Substitutions in a nanobody designed against a metal-sensitive transcriptional regulator

The starting design is a 124-residue nanobody (VHH) that sits with all three CDR loops against helices of its target, a metal-sensitive transcriptional regulator. All structures and binding outcomes here are computed rather than measured.

Target sequence: MPTHQHHDVKKLCQRINRIEGQLGGIRKMLENDEPCDEIIVQLNSARAALQKISQIVLEDHLDYCVIEALRDREREPQVDSMKRALSQYTKMV

Starting nanobody sequence: DVQLVESGGGLVQPGGSLRLSCAYSGSFDILEGVDWYRQAPGKERELVAGIDFGPYPGADSTNYADSVKGRFTISRDSAKNTVYLQMNSLKPEDTAVYYCNAEAFVGGKVSEYWGQGTQVTVSS

Modelled complex:
């Protein structure tokens, strides 16, 4: 398989659309002088949603690399170790 | 966290209508939105419709797969903690298990949750 078109593009775009709408809502909250704590929780949520997308994209890429490595009989256990390390790192954020 | 329960599936004739419900409950800081997926036997799961929750009542936005545009309508009732999928002009091709999927901001992260699914069968 020569492409990265294995992403669930419709779901990823759906996640992007939600973040766009949330940012629009935050803009309106700022314009209406909404409470600071309510705006901050929305900002934190938008940041977390972006990080979720980044994690999915990275994991899909790693899965593609593993599939290609298995076809070429390369080092599957090392790729799994890298994925575990990444997963642990993202839990710290 | 978030729990999702689908209901409203069943057997319906071609051209008929059906309304699916996705009741959500649990604890979350922000419920980001709810999507409906469907999976026919031997097929991959596909996105059917989604609703993105706005920060105010009536600020939600919706989206639809091309195959259901004009026939399906997604909506929510915040007071009942429920998202609906109104399915009109049903076709045999709409036969599938329908799942609701939610994303919620909980404990500093956005997480994905799935219901158990409800069967929709369109047959004469």
């Amino acid at each position: 398989m020569p492409t990265h078109q294995h992403h669930d593009v419709k779901k990823l775009c759906q996640r992007i659309n939600r973040i766009e709408g949330q940012l629009g809502g935050i803009r309106k909250m700022l314009e209406n002088d909404e409470p600071c704590d309510e705006i901050i929780v929305q900002l934190n949520s938008a940041r977390a949603a972006l990080q979720k997308i980044s994690q999915i994209v990275l994991e899909d890429h790693l899965d593609y690399c593993v599939i290609e490595a298995l076809r070429d009989r390369e080092r599957e256990p090392q790729v799994d170790s890298m994925k575990r390390a990444l997963s642990q790192y993202t839990k710290m954020v | 966290d978030v729990q999702l329960v689908e209901s409203g599936g069943g057997l319906v004739q071609p051209g008929g209508s059906l309304r699916l419900s996705c009741a959500y409950s649990g604890s979350f800081d922000i419920l980001e939105g709810v999507d409906w997926y469907r999976q026919a036997p031997g097929k991959e799961r596909e996105l059917v419709a989604g609703i993105d929750f706005g920060p105010y009542p009536g600020a939600d936005s919706t989206n639809y797969a091309d195959s259901v545009k004009g026939r399906f309508t997604i909506s929510r009732d915040s007071a009942k903690n429920t998202v609906y999928l109104q399915m009109n002009s049903l076709k045999p091709e709409d036969t599938a298990v329908y799942y609701c999927n939610a994303e919620a901001f909980v404990g500093g992260k956005v997480s994905e949750y799935w219901g158990q699914g409800t069967q929709v069968t369109v047959s004469s």

Numbering is sequential along each chain. The binder's Asp35, Asp52, Asn101, Glu103 and Glu112 face a basic patch formed by the target's Lys11, Arg15 and Arg18. Binder residues Ile30, Glu32, Phe105 and Val110 meet the target between Val41 and Ala49, while Pro55 and Tyr56 lie against its Gly25 and Lys28. Substitutions are always in the binder, and each candidate is compared with the parent sequence, the best design so far.

The binder bearing Val34Tyr + Tyr56Val is predicted to engage the target about as tightly as the parent sequence, which is retained. Either residue at position 34 only grazes the target's Arg18. Val56 trades the ring's contact with target Lys28 for light touches on Gly25 and Met29, and the binder's Glu103 loses its salt bridge to Lys11 and its packing against Arg15. These losses do not explain the level result.

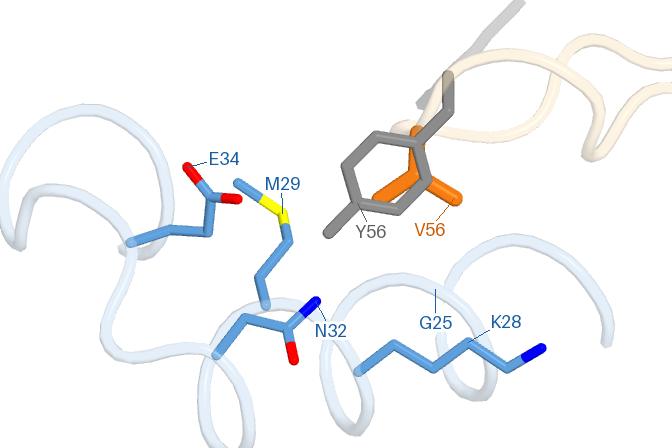
Tyr56Val near target Gly25, Lys28 and Met29, with the old side chain gray, the new one orange and target residues blue. Here and below, any dashes link polar atoms that lie close in one sampled model; some don't hold up in repeat predictions, and the text doesn't count them.

With Asp35Arg, binding is expected to decrease. The CDR1 aspartate forms salt bridges with the target's Lys11 and Arg18 and a hydrogen bond with Gln14. The candidate cannot be placed reliably, probably because arginine brings positive charge into an already basic patch.

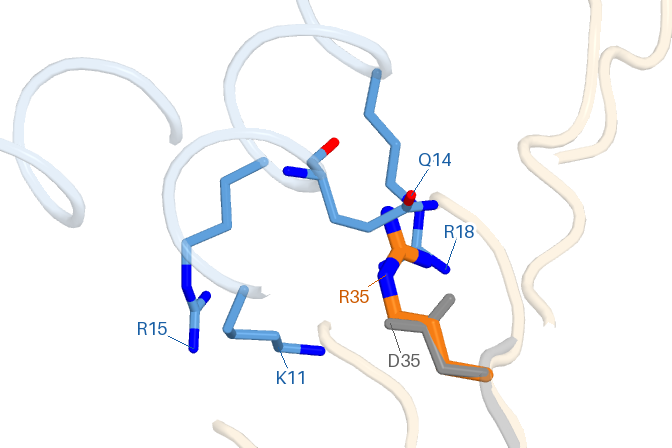
Asp35Arg, laid onto the parent's pose, near target Lys11, Gln14, Arg15 and Arg18.

Ile30Asn + Phe105Met seems, in the prediction, to disfavor complex formation. Ile30 rests against the target's Val41 and Gln42, and Phe105 against Asn44, Ser45 and Ala48. The new binding mode is uncertain, and the two effects cannot be separated here.

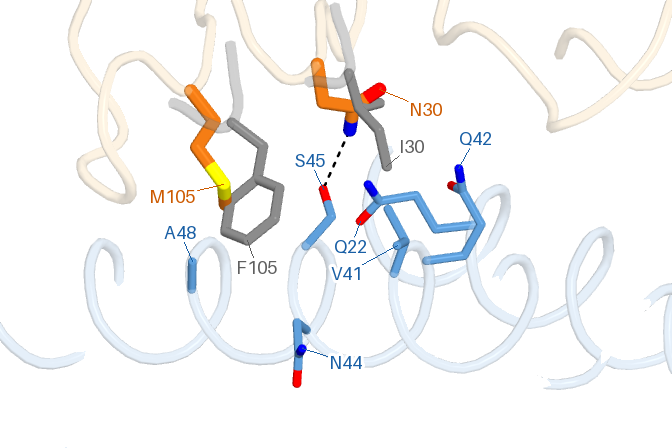
Ile30Asn + Phe105Met near target Val41, Gln42, Asn44, Ser45 and Ala48.

Glu32Thr + Asp52Glu weakens predicted binding. In the parent, Glu32 hydrogen-bonds to the target's Ser45, and Asp52 in CDR2 lies against Arg18 in a salt bridge. No dependable complex emerges. Both substitutions alter side-chain reach, so either could be responsible.

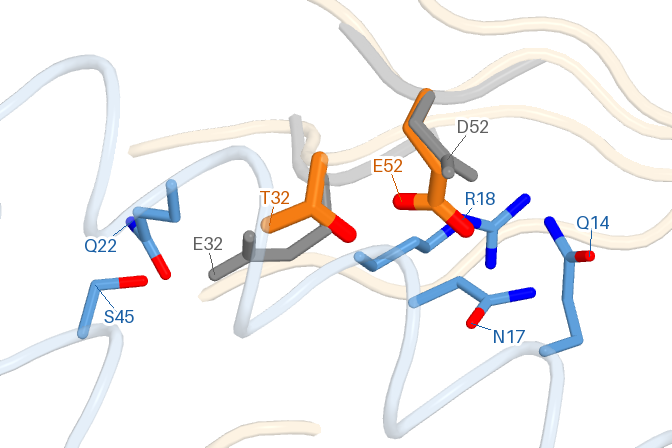
Glu32Thr + Asp52Glu, laid onto the parent's pose, near target Arg18, Gln22 and Ser45.

The Phe105Met change alone hurts modelled binding and leaves the placement unresolved. A flat, rigid ring presumably covers the target's helix at Asn44, Ser45 and Ala48 better than a flexible chain does. This substitution could by itself account for the loss seen when it is paired with Ile30Asn.

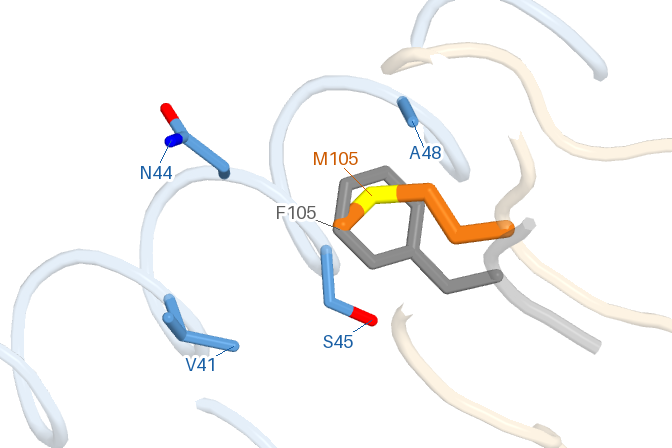
Phe105Met near target Val41, Asn44, Ser45 and Ala48.

The predicted outcome for Glu32Asn + Gly108Phe is a loss, with no trustworthy structure. Asparagine may be too short to keep the hydrogen bond to target Ser45. Alternatively, phenylalanine may crowd CDR3 where Gly108 just brushes the target's Ala48.

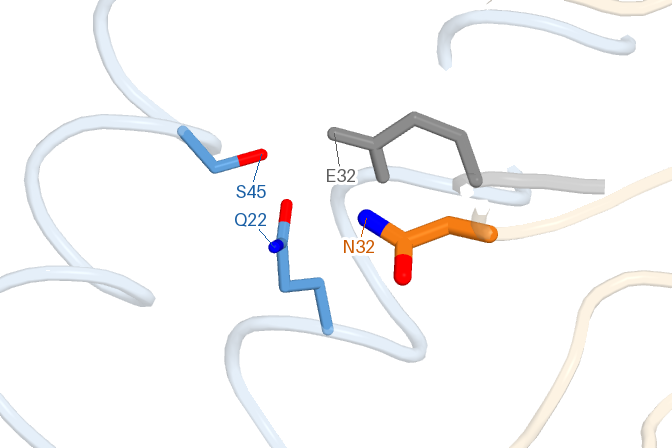
Glu32Asn, laid onto the parent's pose, near target Gln22 and Ser45.

The binder bearing Tyr56Trp + Phe105His is predicted to engage the target less tightly than the parent. The ring against target Lys28 grows, while the ring against Ala48 becomes smaller and more polar. The new contacts are uncertain, and neither substitution can be singled out.

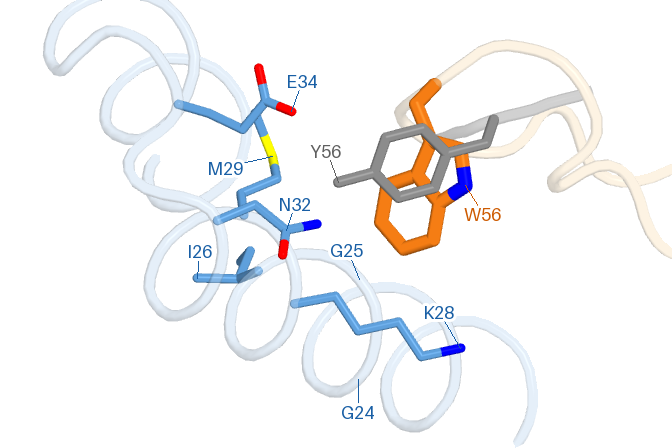
Tyr56Trp near target Gly25, Lys28 and Met29.

With Asn101Asp, binding is expected to increase, and this candidate becomes the parent sequence. The CDR3 residue's hydrogen bond to the target's Lys11 becomes a salt bridge, although the binder's Glu103 gives up its own bridge to that lysine. Aspartate probably helps by adding a complementary charge with almost no change in shape.

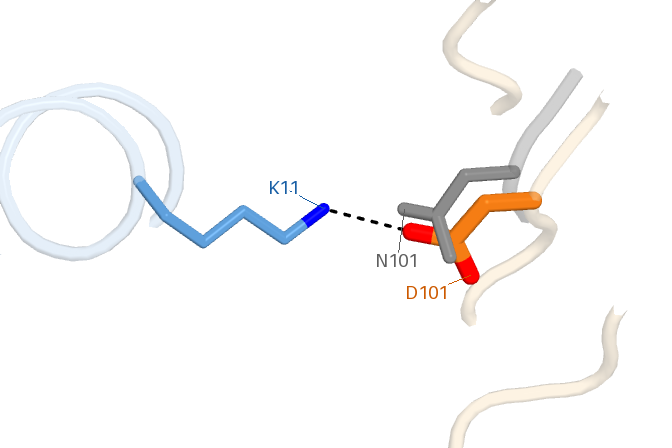
Asn101Asp beside target Lys11.

Relative to the new parent, Ile30Val + Glu103Leu appears to disfavor the modelled complex, whose arrangement becomes doubtful. Valine offers less surface to the target's Val41 and Gln42, and leucine cannot reproduce Glu103's salt bridges to Arg15 and Arg18. Either could contribute.

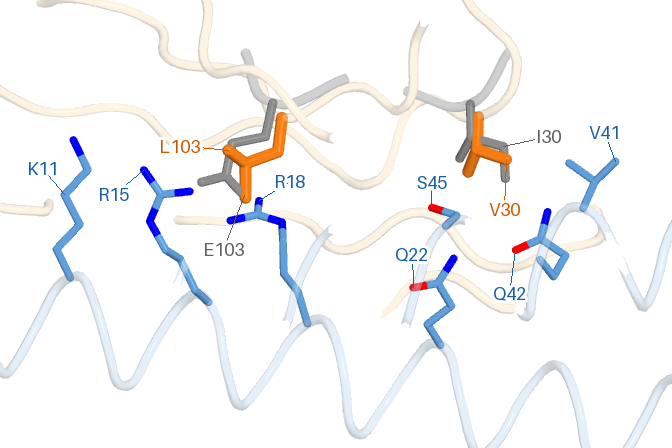
Ile30Val + Glu103Leu near target Arg15, Arg18, Val41 and Gln42.

Tyr56Asp + Asp101Arg greatly weakens predicted binding. In this parent, Tyr56 contacts the target's Gly25 and Lys28 and hydrogen-bonds to the latter, while Asp101 pairs with Lys11. The candidate has no reliable placement. Repulsion between Arg101 and Lys11 is a plausible cause, but the ring is removed at the same time.

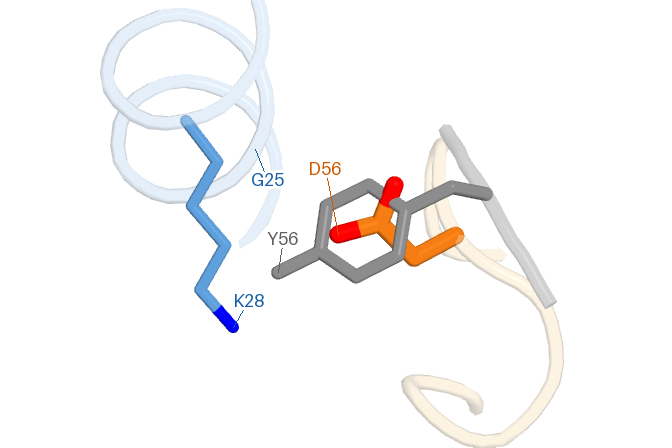
Tyr56Asp near target Gly25 and Lys28.

The Glu32Arg change helps predicted binding by a large margin and is carried forward. Glutamate hydrogen-bonds only to the target's Ser45, whereas arginine reaches both Ser45 and Gln22. Its length and branched hydrogen-bonding tip probably let it span these neutral polar residues.

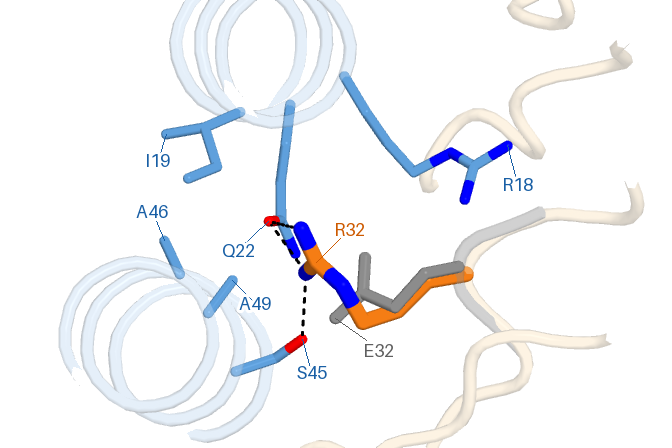
Glu32Arg near target Arg18, Gln22 and Ser45.

The computed outcome for Glu103His is a large loss. Glu103 forms salt bridges with the target's Arg15 and Arg18, and with histidine the complex is no longer well defined. A mostly neutral ring is probably a poor replacement for a carboxylate between arginines.

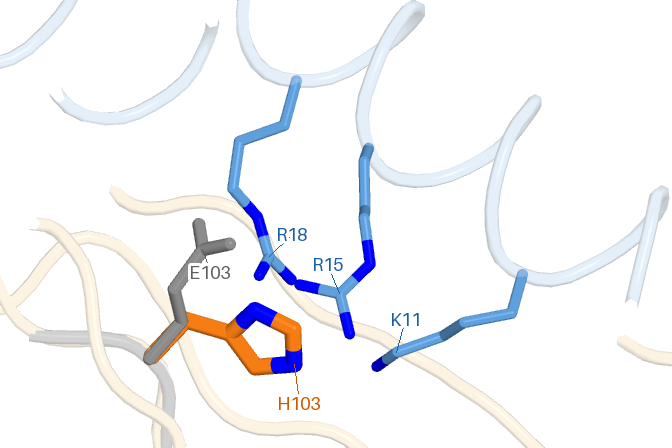
Glu103His, laid onto the parent's pose, near target Lys11, Arg15 and Arg18.

The binder bearing Ile51Phe + Glu112Asp is predicted to engage the target more tightly, and it becomes the parent. Position 51 still only skims the target's Arg18, and the shorter acid at 112 keeps the salt bridges to Lys11 and Arg15. Elsewhere, the binder's Asp35 settles against target Gln14, and framework residue Asn63 gains a hydrogen bond to it. The benefit may therefore be indirect, and it cannot be assigned to either substitution.

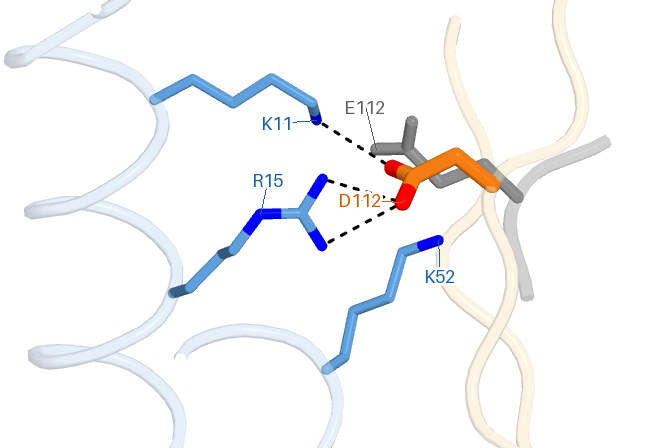
Glu112Asp near target Lys11, Arg15 and Lys52.

With Arg32Gln + Asp35Pro, binding is expected to fall sharply. Gln32 preserves the hydrogen bonds to the target's Gln22 and Ser45. Pro35, however, loses the aspartate's Gln14 contacts and retains only a faint touch on Arg18 in place of a salt bridge. The binder's Asn63 also releases Gln14. The contacts point toward proline, although it is not tested alone.

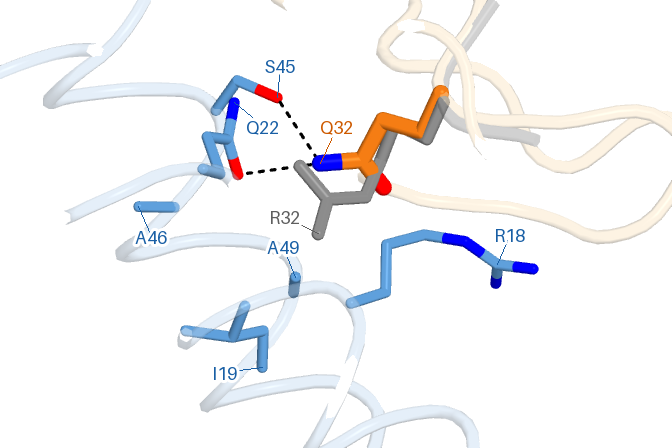
Arg32Gln near target Arg18, Gln22 and Ser45.

Tyr56Phe seems to leave predicted complex formation essentially unaffected, so tyrosine stays. Both rings lie against the target's Gly25, Lys28 and Met29, suggesting that the hydroxyl adds little.

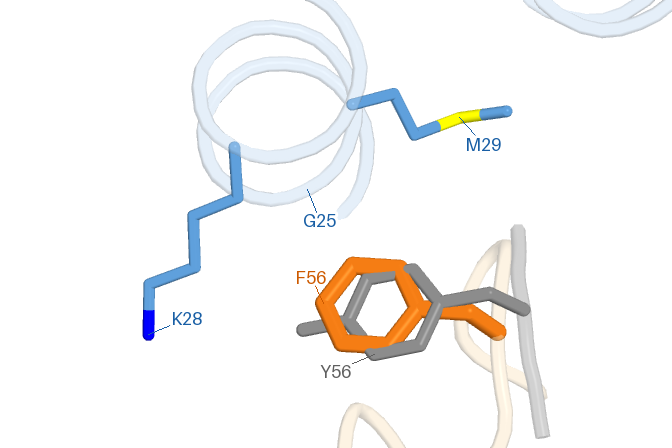
Tyr56Phe near target Gly25, Lys28 and Met29.

Glu103Lys greatly weakens modelled binding and yields no credible placement. It replaces the partner of the target's Arg18 with a like charge. Taken with the histidine and leucine candidates, this suggests that position 103 needs an acid.

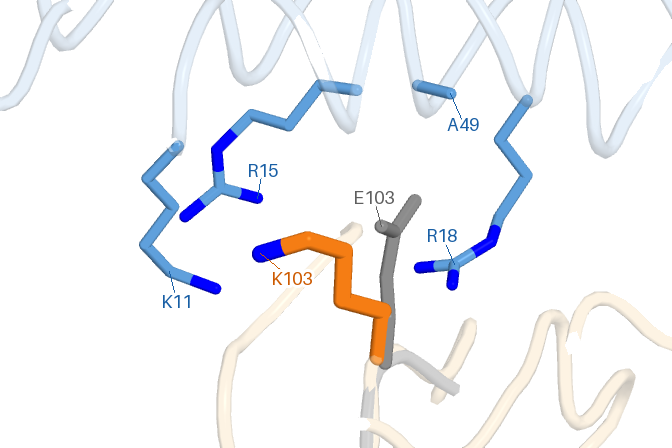
Glu103Lys, laid onto the parent's pose, near target Lys11, Arg15 and Arg18.

The Asp112Ser change hurts predicted binding and is not kept. Salt bridges to the target's Lys11 and Arg15 give way to a hydrogen bond with Arg15. Since both glutamate and aspartate make those bridges, the missing charge is the likely cause.

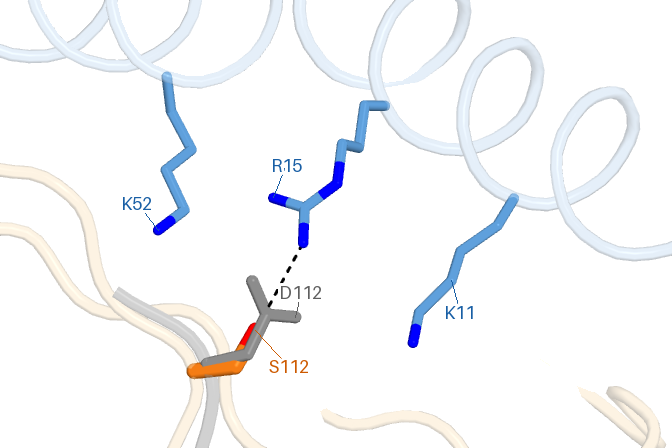
Asp112Ser near target Lys11, Arg15 and Lys52.

The best design overall carries Glu32Arg + Ile51Phe + Asn101Asp + Glu112Asp. Its interface is modelled with confidence, and its predicted binding is far better than that of the starting design.

Final nanobody sequence: DVQLVESGGGLVQPGGSLRLSCAYSGSFDILRGVDWYRQAPGKERELVAGFDFGPYPGADSTNYADSVKGRFTISRDSAKNTVYLQMNSLKPEDTAVYYCDAEAFVGGKVSDYWGQGTQVTVSS

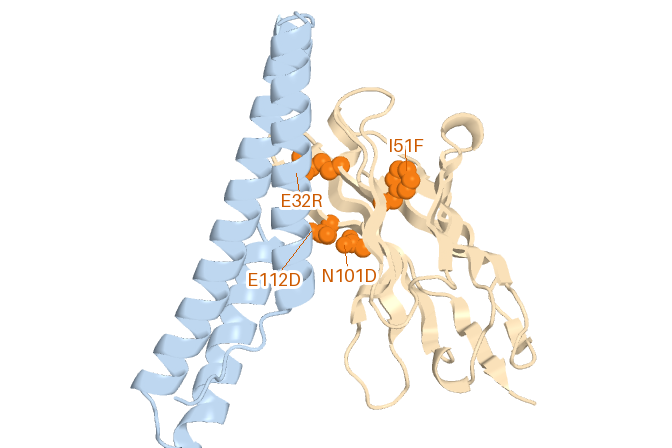
The final complex, with the target pale blue, the binder pale orange and side chains that differ from the start as orange spheres.

The predictions favor a binder that meets the target's Lys11, Arg15 and Arg18 with carboxylates. Single substitutions support acids at binder positions 35, 101, 103 and 112, and Asp52 also pairs with Arg18. Positive charge at 35 or 103 and loss of charge at 103 or 112 are best avoided. Position 32, by contrast, faces the target's neutral Gln22 and Ser45 and favors arginine, a long hydrogen-bond donor.

Around these polar contacts, the predictions favor phenylalanine over methionine at 105, against the target's Asn44, Ser45 and Ala48. Binder residues Ile30 and Val110 supply further nonpolar contact, although neither is varied alone. Position 56 appears more permissive, accepting tyrosine or phenylalanine against the target's Gly25, Lys28 and Met29.